User: How does a small helical protein grip a sheet where exposed tryptophans sit among charged side chains and loop backbone? The target is a SUKH-3 immunity protein from an Actinomycetes toxin-antitoxin system.

Target sequence: MTVAITPRPLNSRERGVLQLVLSQEFPGAAELLAQIDLVEVYAQWGPESASVDVRVREGAPPSVVSGLVPVRSIVVDEAGSLFGEILLWVADGYLAAIEFAWYGDEPPRTLPEARMISTEVQADQ

Starting minibinder, 72 residues: SKSIREVYEEVLKELGIKYKVSENFIKIIEQYADLILPLSFEEQARVLISLRDRFIFGKLIDEEIVENVIKN

Co-folded model of the target and the binder:
Amino acid sequence: MTVAITPRPLNSRERGVLQLVLSQEFPGAAELLAQIDLVEVYAQWGPESASVDVRVREGAPPSVVSGLVPVRSIVVDEAGSLFGEILLWVADGYLAAIEFAWYGDEPPRTLPEARMISTEVQADQ
Amino acid sequence: SKSIREVYEEVLKELGIKYKVSENFIKIIEQYADLILPLSFEEQARVLISLRDRFIFGKLIDEEIVENVIKN
């Protein structure tokens, strides 16, 4: 289950994923992008899980995003086959979780490289 | 008409997942069947796998969570 860790900043893989997804054009993107340098990772969703809970240190304005960042982020393997999905959760205008939903039997231990992620901004709903 | 269990089993089969079905997870997704069953199979797969991942890790699943995953 959720495993608390000593709070740390984003690692390079996490930062790359957030940079890719949050650079897309949607309302509230700029505020979330500005939060990246203030993010702390404080828990894993499971032992050695790539999915993590995060929080944003004080000093950044909130985004208008509520719930999921509206960017469908599909992870494909080198053959182009569906491998998983990245979901970025926002609570009260602040980044709250990075989820790697895995289309297989075993959860991944690392986030994919940004080049493996195909993004599509979702229509306003 | 297919039940939510049958849809989930088809999703697992299509994705090559080794057909592990938790009865507790089925009880959870049955509560949201009216939201999930109308979706295309591709969208059913996306939503159900996201909810499964949350279930495996003990993350909250409620109607707001389900609606957010569907909209994304």

Expert: It has to cover nonpolar surface while giving partners to the polar groups it buries. All structures and outcomes here are computed predictions, untested by experiment. Each round is compared with the parent sequence, the best design so far, which changes only when a variant scores above it.

User: Binder R52, in helix 3, hydrogen-bonds to the backbone of target W102 and G104. What does R52M do?

Expert: It scores far below the parent sequence, with no reliable placement on the target. Methionine has neither arginine's charge nor its side-chain hydrogen-bond donors, and either loss may matter.

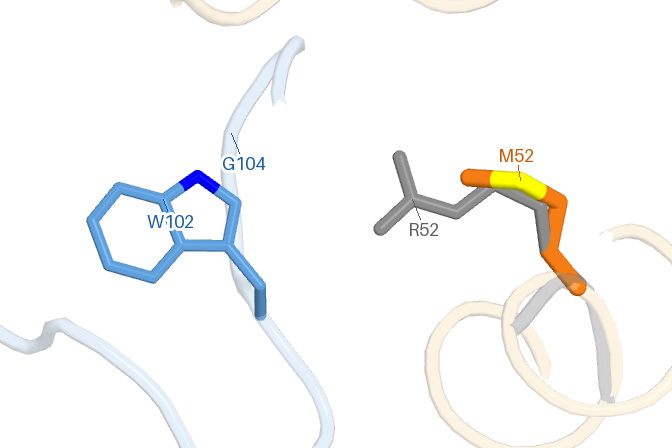
R52M overlaid on the parent pose near target W102 and G104, with the old side chain gray, the new one orange and target residues blue. Each close-up shows one of several predicted models, with close polar atoms joined by dashes; some don't hold up in repeat predictions, and the text doesn't count them.

User: And F57L? This helix 3 ring rests against target W45, G46, S49 and P107.

Expert: The variant scores far below the parent, and its pose is uncertain. Leucine may fit these loops poorly despite being hydrophobic.

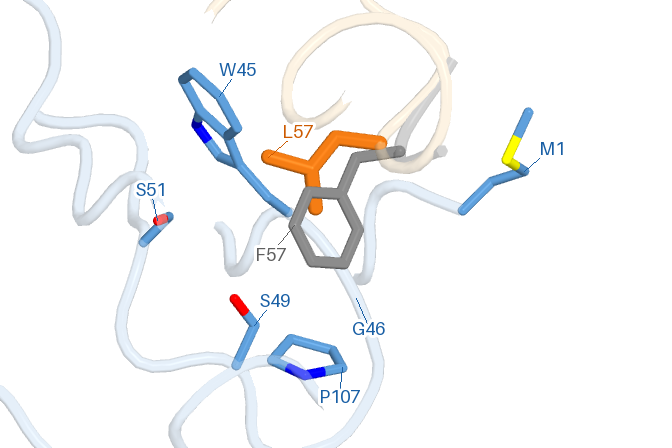
F57L overlaid on the parent pose, with target W45, G46, S49 and P107.

User: E43, also in helix 3, forms a salt bridge with target R72. How does E43G fare?

Expert: Far below the parent, with no dependable complex predicted. Glycine removes the charge pair and may also loosen the helix.

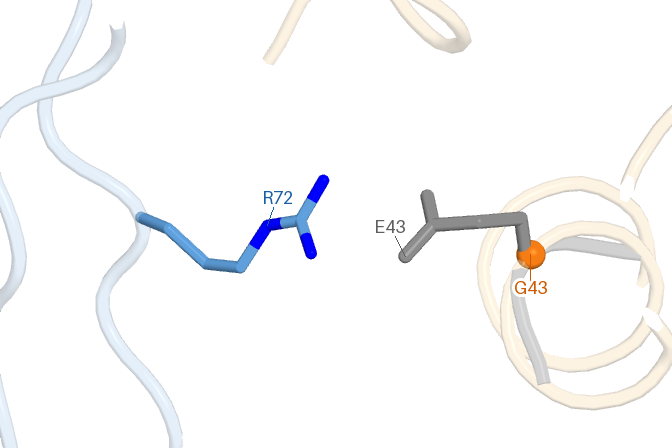
E43G overlaid on the parent pose beside target R72.

User: In helix 4, binder N68 touches target L68 and W89, and binder V69 touches W89. What about N68L/V69I?

Expert: Together they score far below the parent. The binder has no trustworthy pose, and this round cannot assign the loss to either replacement.

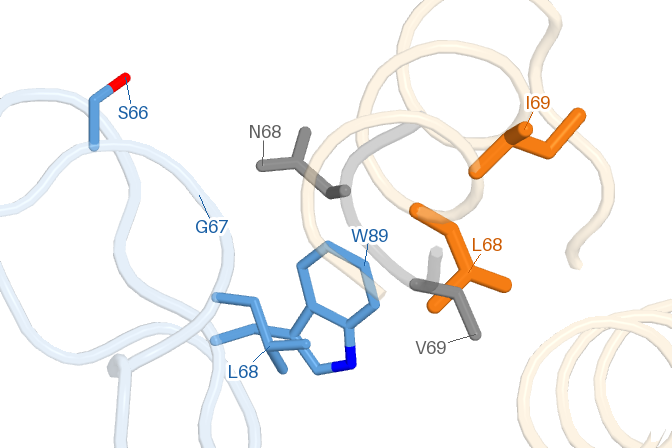
N68L/V69I with target S66, G67, L68 and W89.

User: What if that asparagine beside target L68 and W89 changes alone, as N68D?

Expert: It scores level with the parent. Aspartate keeps both contacts, so a similarly shaped polar group seems acceptable even when charged.

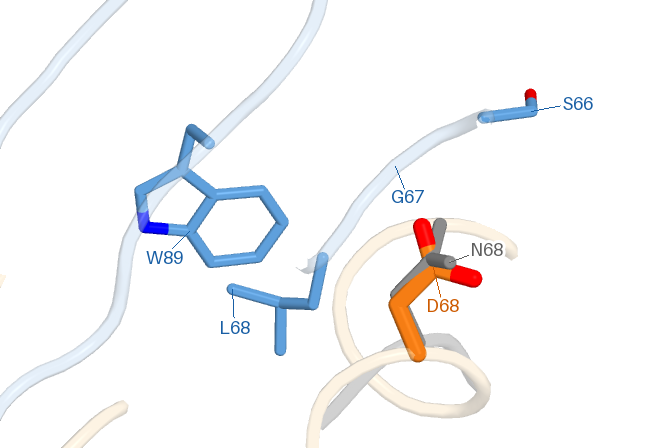
N68D with target S66, G67, L68 and W89.

User: I56 in helix 3 only grazes target M1. Does I56V matter?

Expert: It scores far below the parent and leaves the docking uncertain. So faint a contact does not explain this, although valine might support the binder's own fold less well.

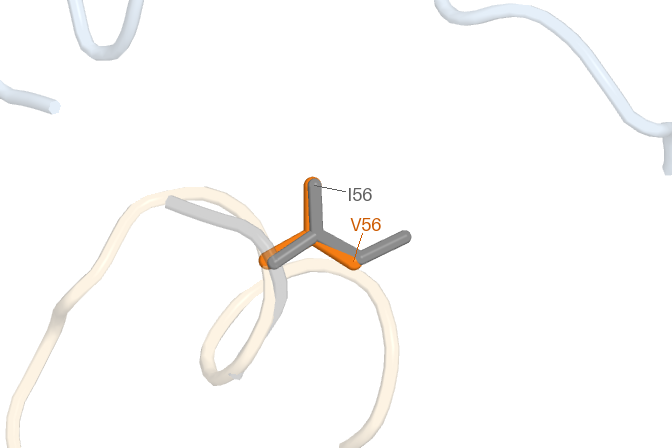
I56V overlaid on the parent pose, with no target residue near enough to draw.

User: Binder R46, in helix 3, lies against target R72, a like charge, and forms a salt bridge with target E85. What happens with R46L?

Expert: The design scores far below the parent, without a reliable pose. Pairing with E85 probably outweighs any repulsion from R72.

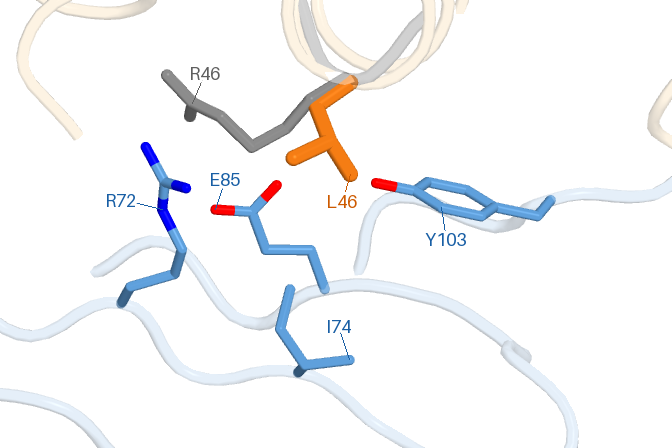
R46L overlaid on the parent pose, with target R72, I74, E85 and Y103.

User: Binder D53, in helix 3, touches target A101, hydrogen-bonds to the W102 backbone and sits near E99. How about D53N?

Expert: This scores far above the parent and becomes the new parent sequence. N53 keeps the backbone bond and rests against target W102, while binder N68 gains a bond to the backbone of target L68. The likely benefit is removing a negative charge beside target E99.

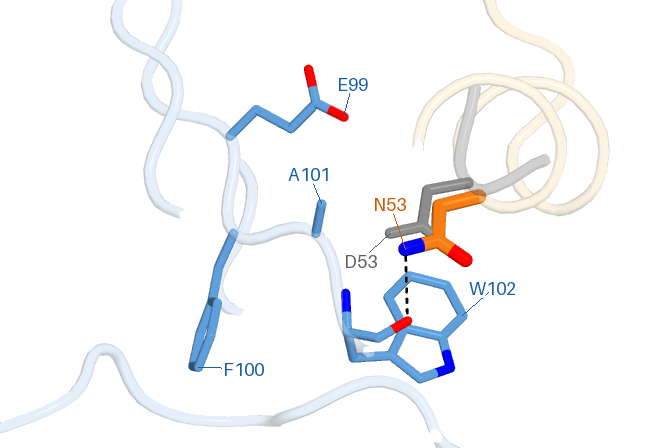
D53N with target E99, F100, A101 and W102.

User: Binder R52 still bonds to the backbone of target W102 and G104. What does R52W give?

Expert: A design that scores below the parent. W52 finds no stable contact. Binder Y19 trades a backbone bond to target D105 for bonds to W102 and G104, and binder F57 loses target P107. A bulky ring appears to substitute poorly for a flexible cation here.

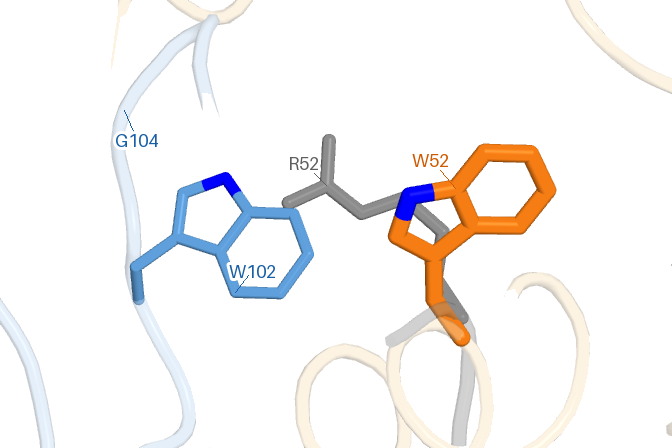
R52W with target W102 and G104.

User: Binder loop residue Y19 lies against target D105 and hydrogen-bonds with it, while binder V69 touches target W89. How does Y19T/V69I do?

Expert: It scores above the parent, and both replacements carry forward. T19 bonds to D105 through backbone and side chain, and I69 stays on W89, though binder R52 loses its bond to target W102. Either replacement could supply the gain. The result also hints that N68L was the trouble in the earlier pair, although the parent differed.

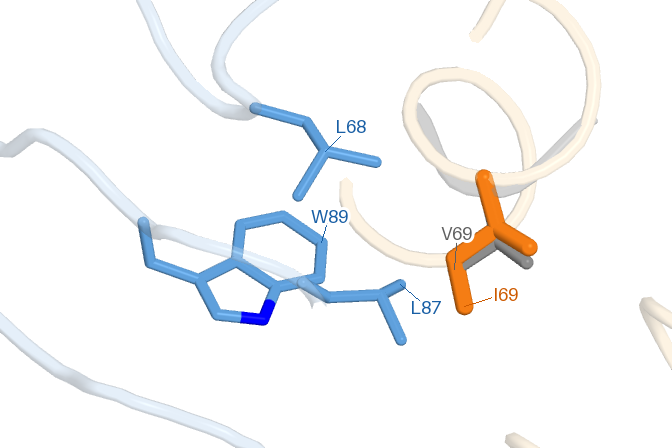
V69I with target L68, L87 and W89.

User: What about E43W, at the binder's salt bridge to target R72?

Expert: That scores below the parent. W43 only brushes target R72 and Q122. Binder E42 takes over the salt bridge, but binder N72 loses its backbone bond to R72. Together with E43G, this suggests that position 43 is a good place for an acid.

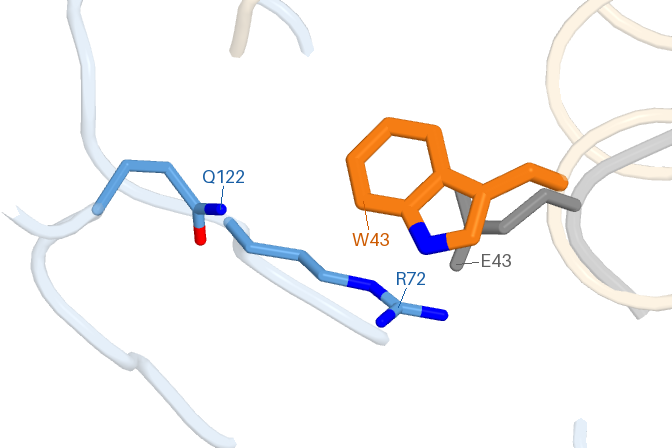
E43W with target R72 and Q122.

User: S50 in helix 3 hydrogen-bonds to target E99. What follows from S50I?

Expert: The variant scores above the parent and replaces it. I50 settles against target L87, while binder N53 loses contact with target A101. Covering nonpolar sheet surface plausibly brings more than the serine's hydrogen bond.

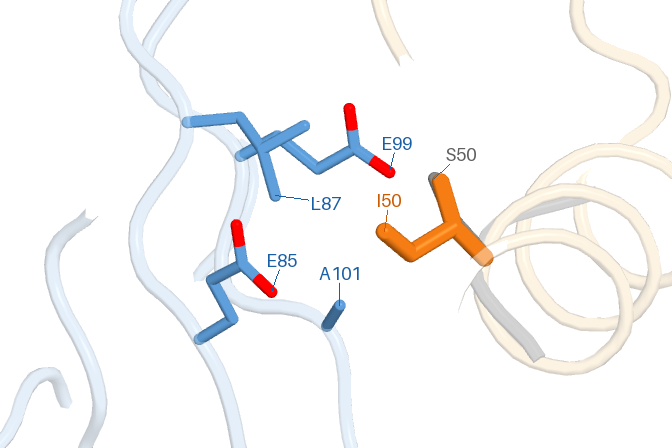
S50I with target E85, L87, E99 and A101.

User: Binder R46 pairs with target E85 beside R72. The binder's terminal N72 touches target L68 and P70 and bonds through its backbone to R72. What about R46D/N72Y?

Expert: The pair scores below the parent. D46 forms a salt bridge with target R72 and a bond to Y103, but sits near the like charge of E85. Y72 contacts target L68, V71, R72 and L87 and bonds to the backbone of V71 and I86. Meanwhile binder E43 loses its salt bridge, and binder N68 lets go of target L68. The disturbed charge network may outweigh the added contacts, but neither replacement is tested alone.

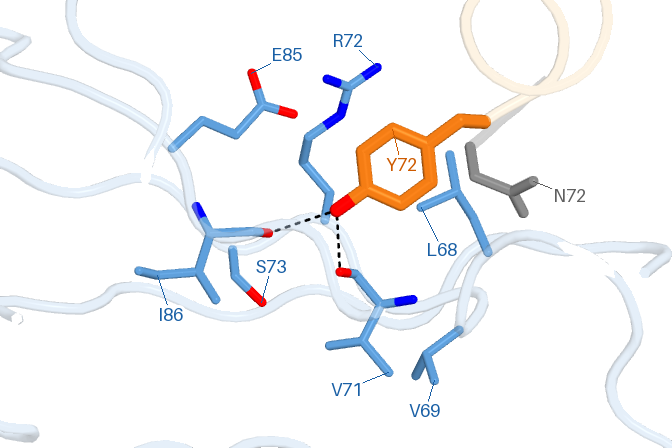
N72Y with target L68, V71, R72, E85 and I86.

User: Binder F57 now touches target W45, G46, S49, W102 and P107. How does F57E compare?

Expert: It scores about even with the parent, so F57 stays. E57 lies against W45 and W102, hydrogen-bonds to S49 and makes a backbone bond with target M1. Binder I56 also reaches W102. Polar bonding may compensate for the ring in a way leucine cannot, though F57L had a different parent.

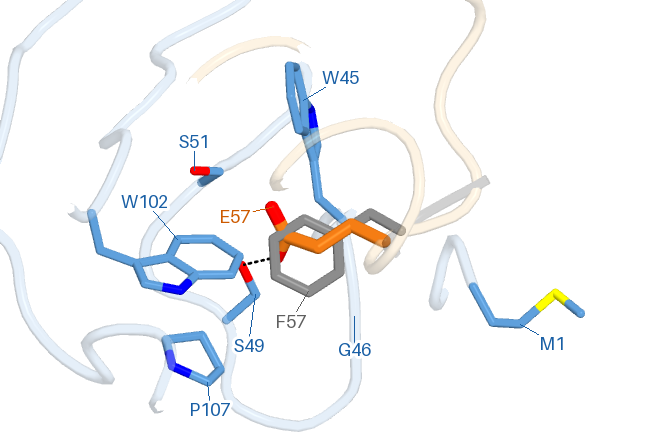
F57E with target M1, W45, S49, W102 and P107.

User: In helix 3, R52 bonds to the backbone of target G104, while R54 touches target W45 and pairs with E99. What does R52L/R54V do?

Expert: It scores far below the parent. L52 has no lasting contact, V54 scarcely reaches E99, and binder F57 loses target P107. The drop fits the other replacements at 52, so the cost of losing the R54 salt bridge remains unclear.

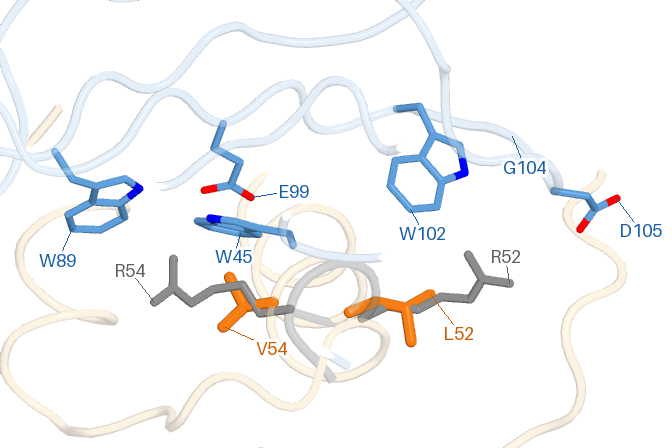
R52L/R54V with target W45, E99, W102 and G104.

User: Binder N53 rests on target W102 and bonds to its backbone. And N53V?

Expert: There is little to separate it from the parent. V53 touches target A101 and W102 without that bond, binder I56 gains W102, and binder F57 loses target P107. The hydrogen bond seems dispensable.

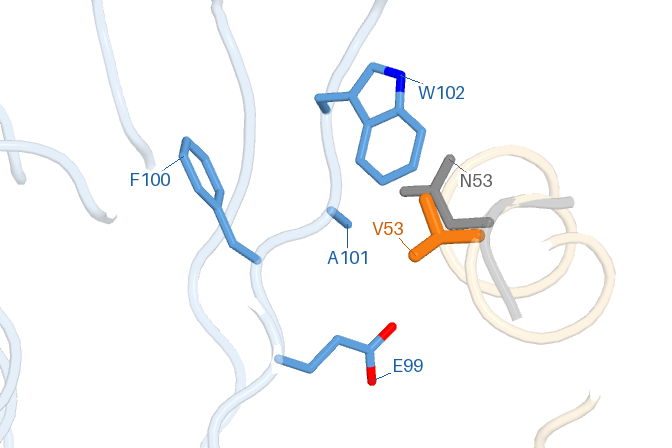
N53V with target E99, F100, A101 and W102.

User: What about N53S, at the same contact with target W102?

Expert: It too scores level, and N53 stays. S53 bonds to target E99 and touches A101 and W102, while binder I50, R54 and I56 gain contacts with A101, E99 and W102, respectively. Three different neutral residues do equally well, which supports charge as the problem with aspartate.

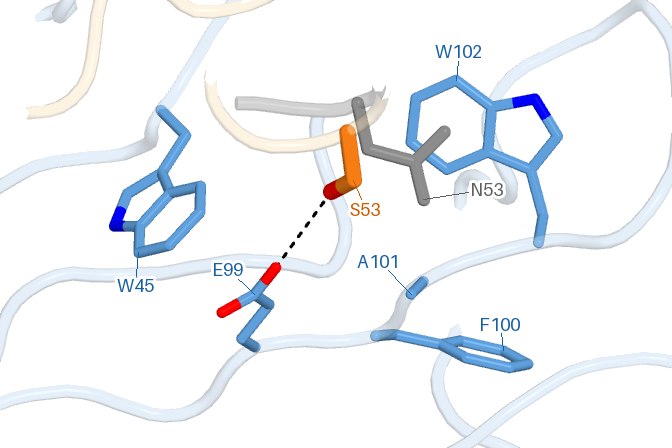
N53S with target W45, E99, A101 and W102.

User: Binder loop residue K18 bonds through its backbone to target D105. How does K18Y fare?

Expert: It scores about the same and is not kept. Y18 hardly meets D105, binder T19 loses its bonds there, and binder R52 loses its bond to target G104. These bonds may therefore matter little, and the contacts do not fully explain the preference for arginine at 52.

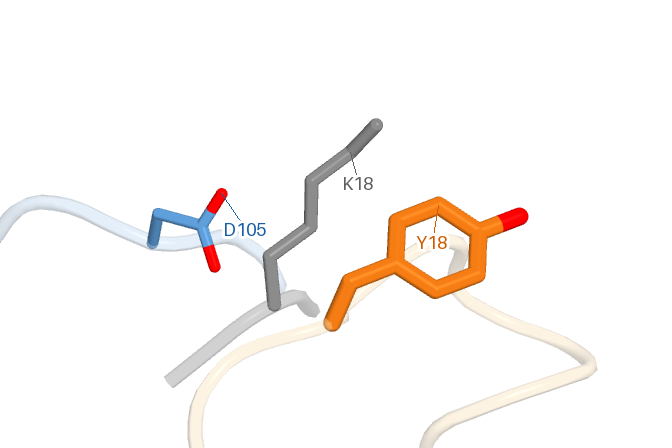
K18Y with target D105.

User: K71 in helix 4 just skims target Q122. What does K71R change?

Expert: The design scores on a par with the parent, which stays. R71 lies against Q125 at the target's tail, probably too peripheral a contact to matter.

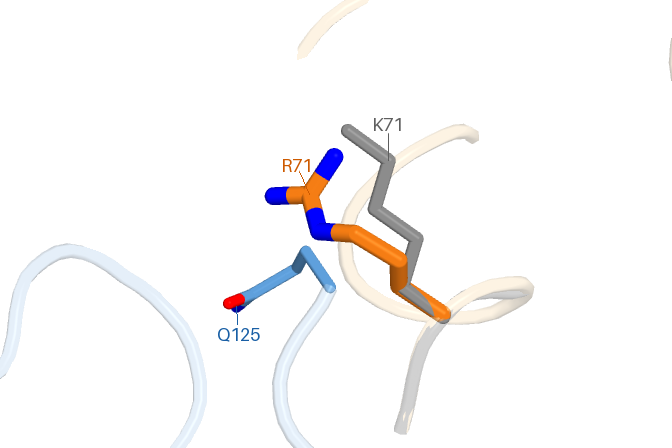
K71R with target Q125.

User: Which design comes out best overall?

Expert: The one carrying Y19T/S50I/D53N/V69I. It scores far above the start, and its interface is predicted with confidence.

Its sequence: SKSIREVYEEVLKELGIKTKVSENFIKIIEQYADLILPLSFEEQARVLIILRNRFIFGKLIDEEIVENIIKN

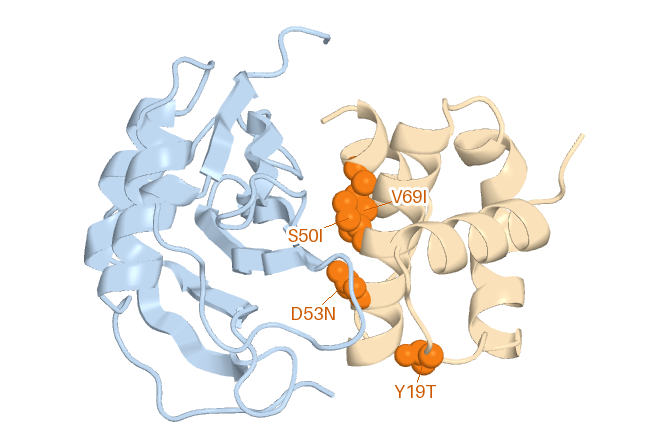
The whole complex, with the target pale blue, the binder pale orange and the Y19T/S50I/D53N/V69I side chains as orange spheres.

User: What does this target want from a binder?

Expert: The predictions favor an interface carried by helix 3, with a neutral residue at 53 near target E99 and a hydrophobic one at 50 against target L87. They also favor glutamate at 43 and arginine at 46, opposite target R72 and E85, and arginine at 52 beside target G104. Binder R54 pairs with target E99, though it is never varied alone. Phenylalanine and glutamate both serve at 57 against target W45, and isoleucine is preferred to valine at 56.

On the flanks, the favored design has a small polar residue at 68 and isoleucine at 69 over target W89, with threonine at 19 beside target D105. The gain from those last two is seen only jointly, and binder positions 18 and 71 each tolerate the replacement tried.

The predictions argue against aspartate at 53, leucine at 57, and giving up the charged side chains at 43, 46 or 52. Added hydrophobicity looks useful facing target L87, but tends to score lower where it displaces a salt bridge.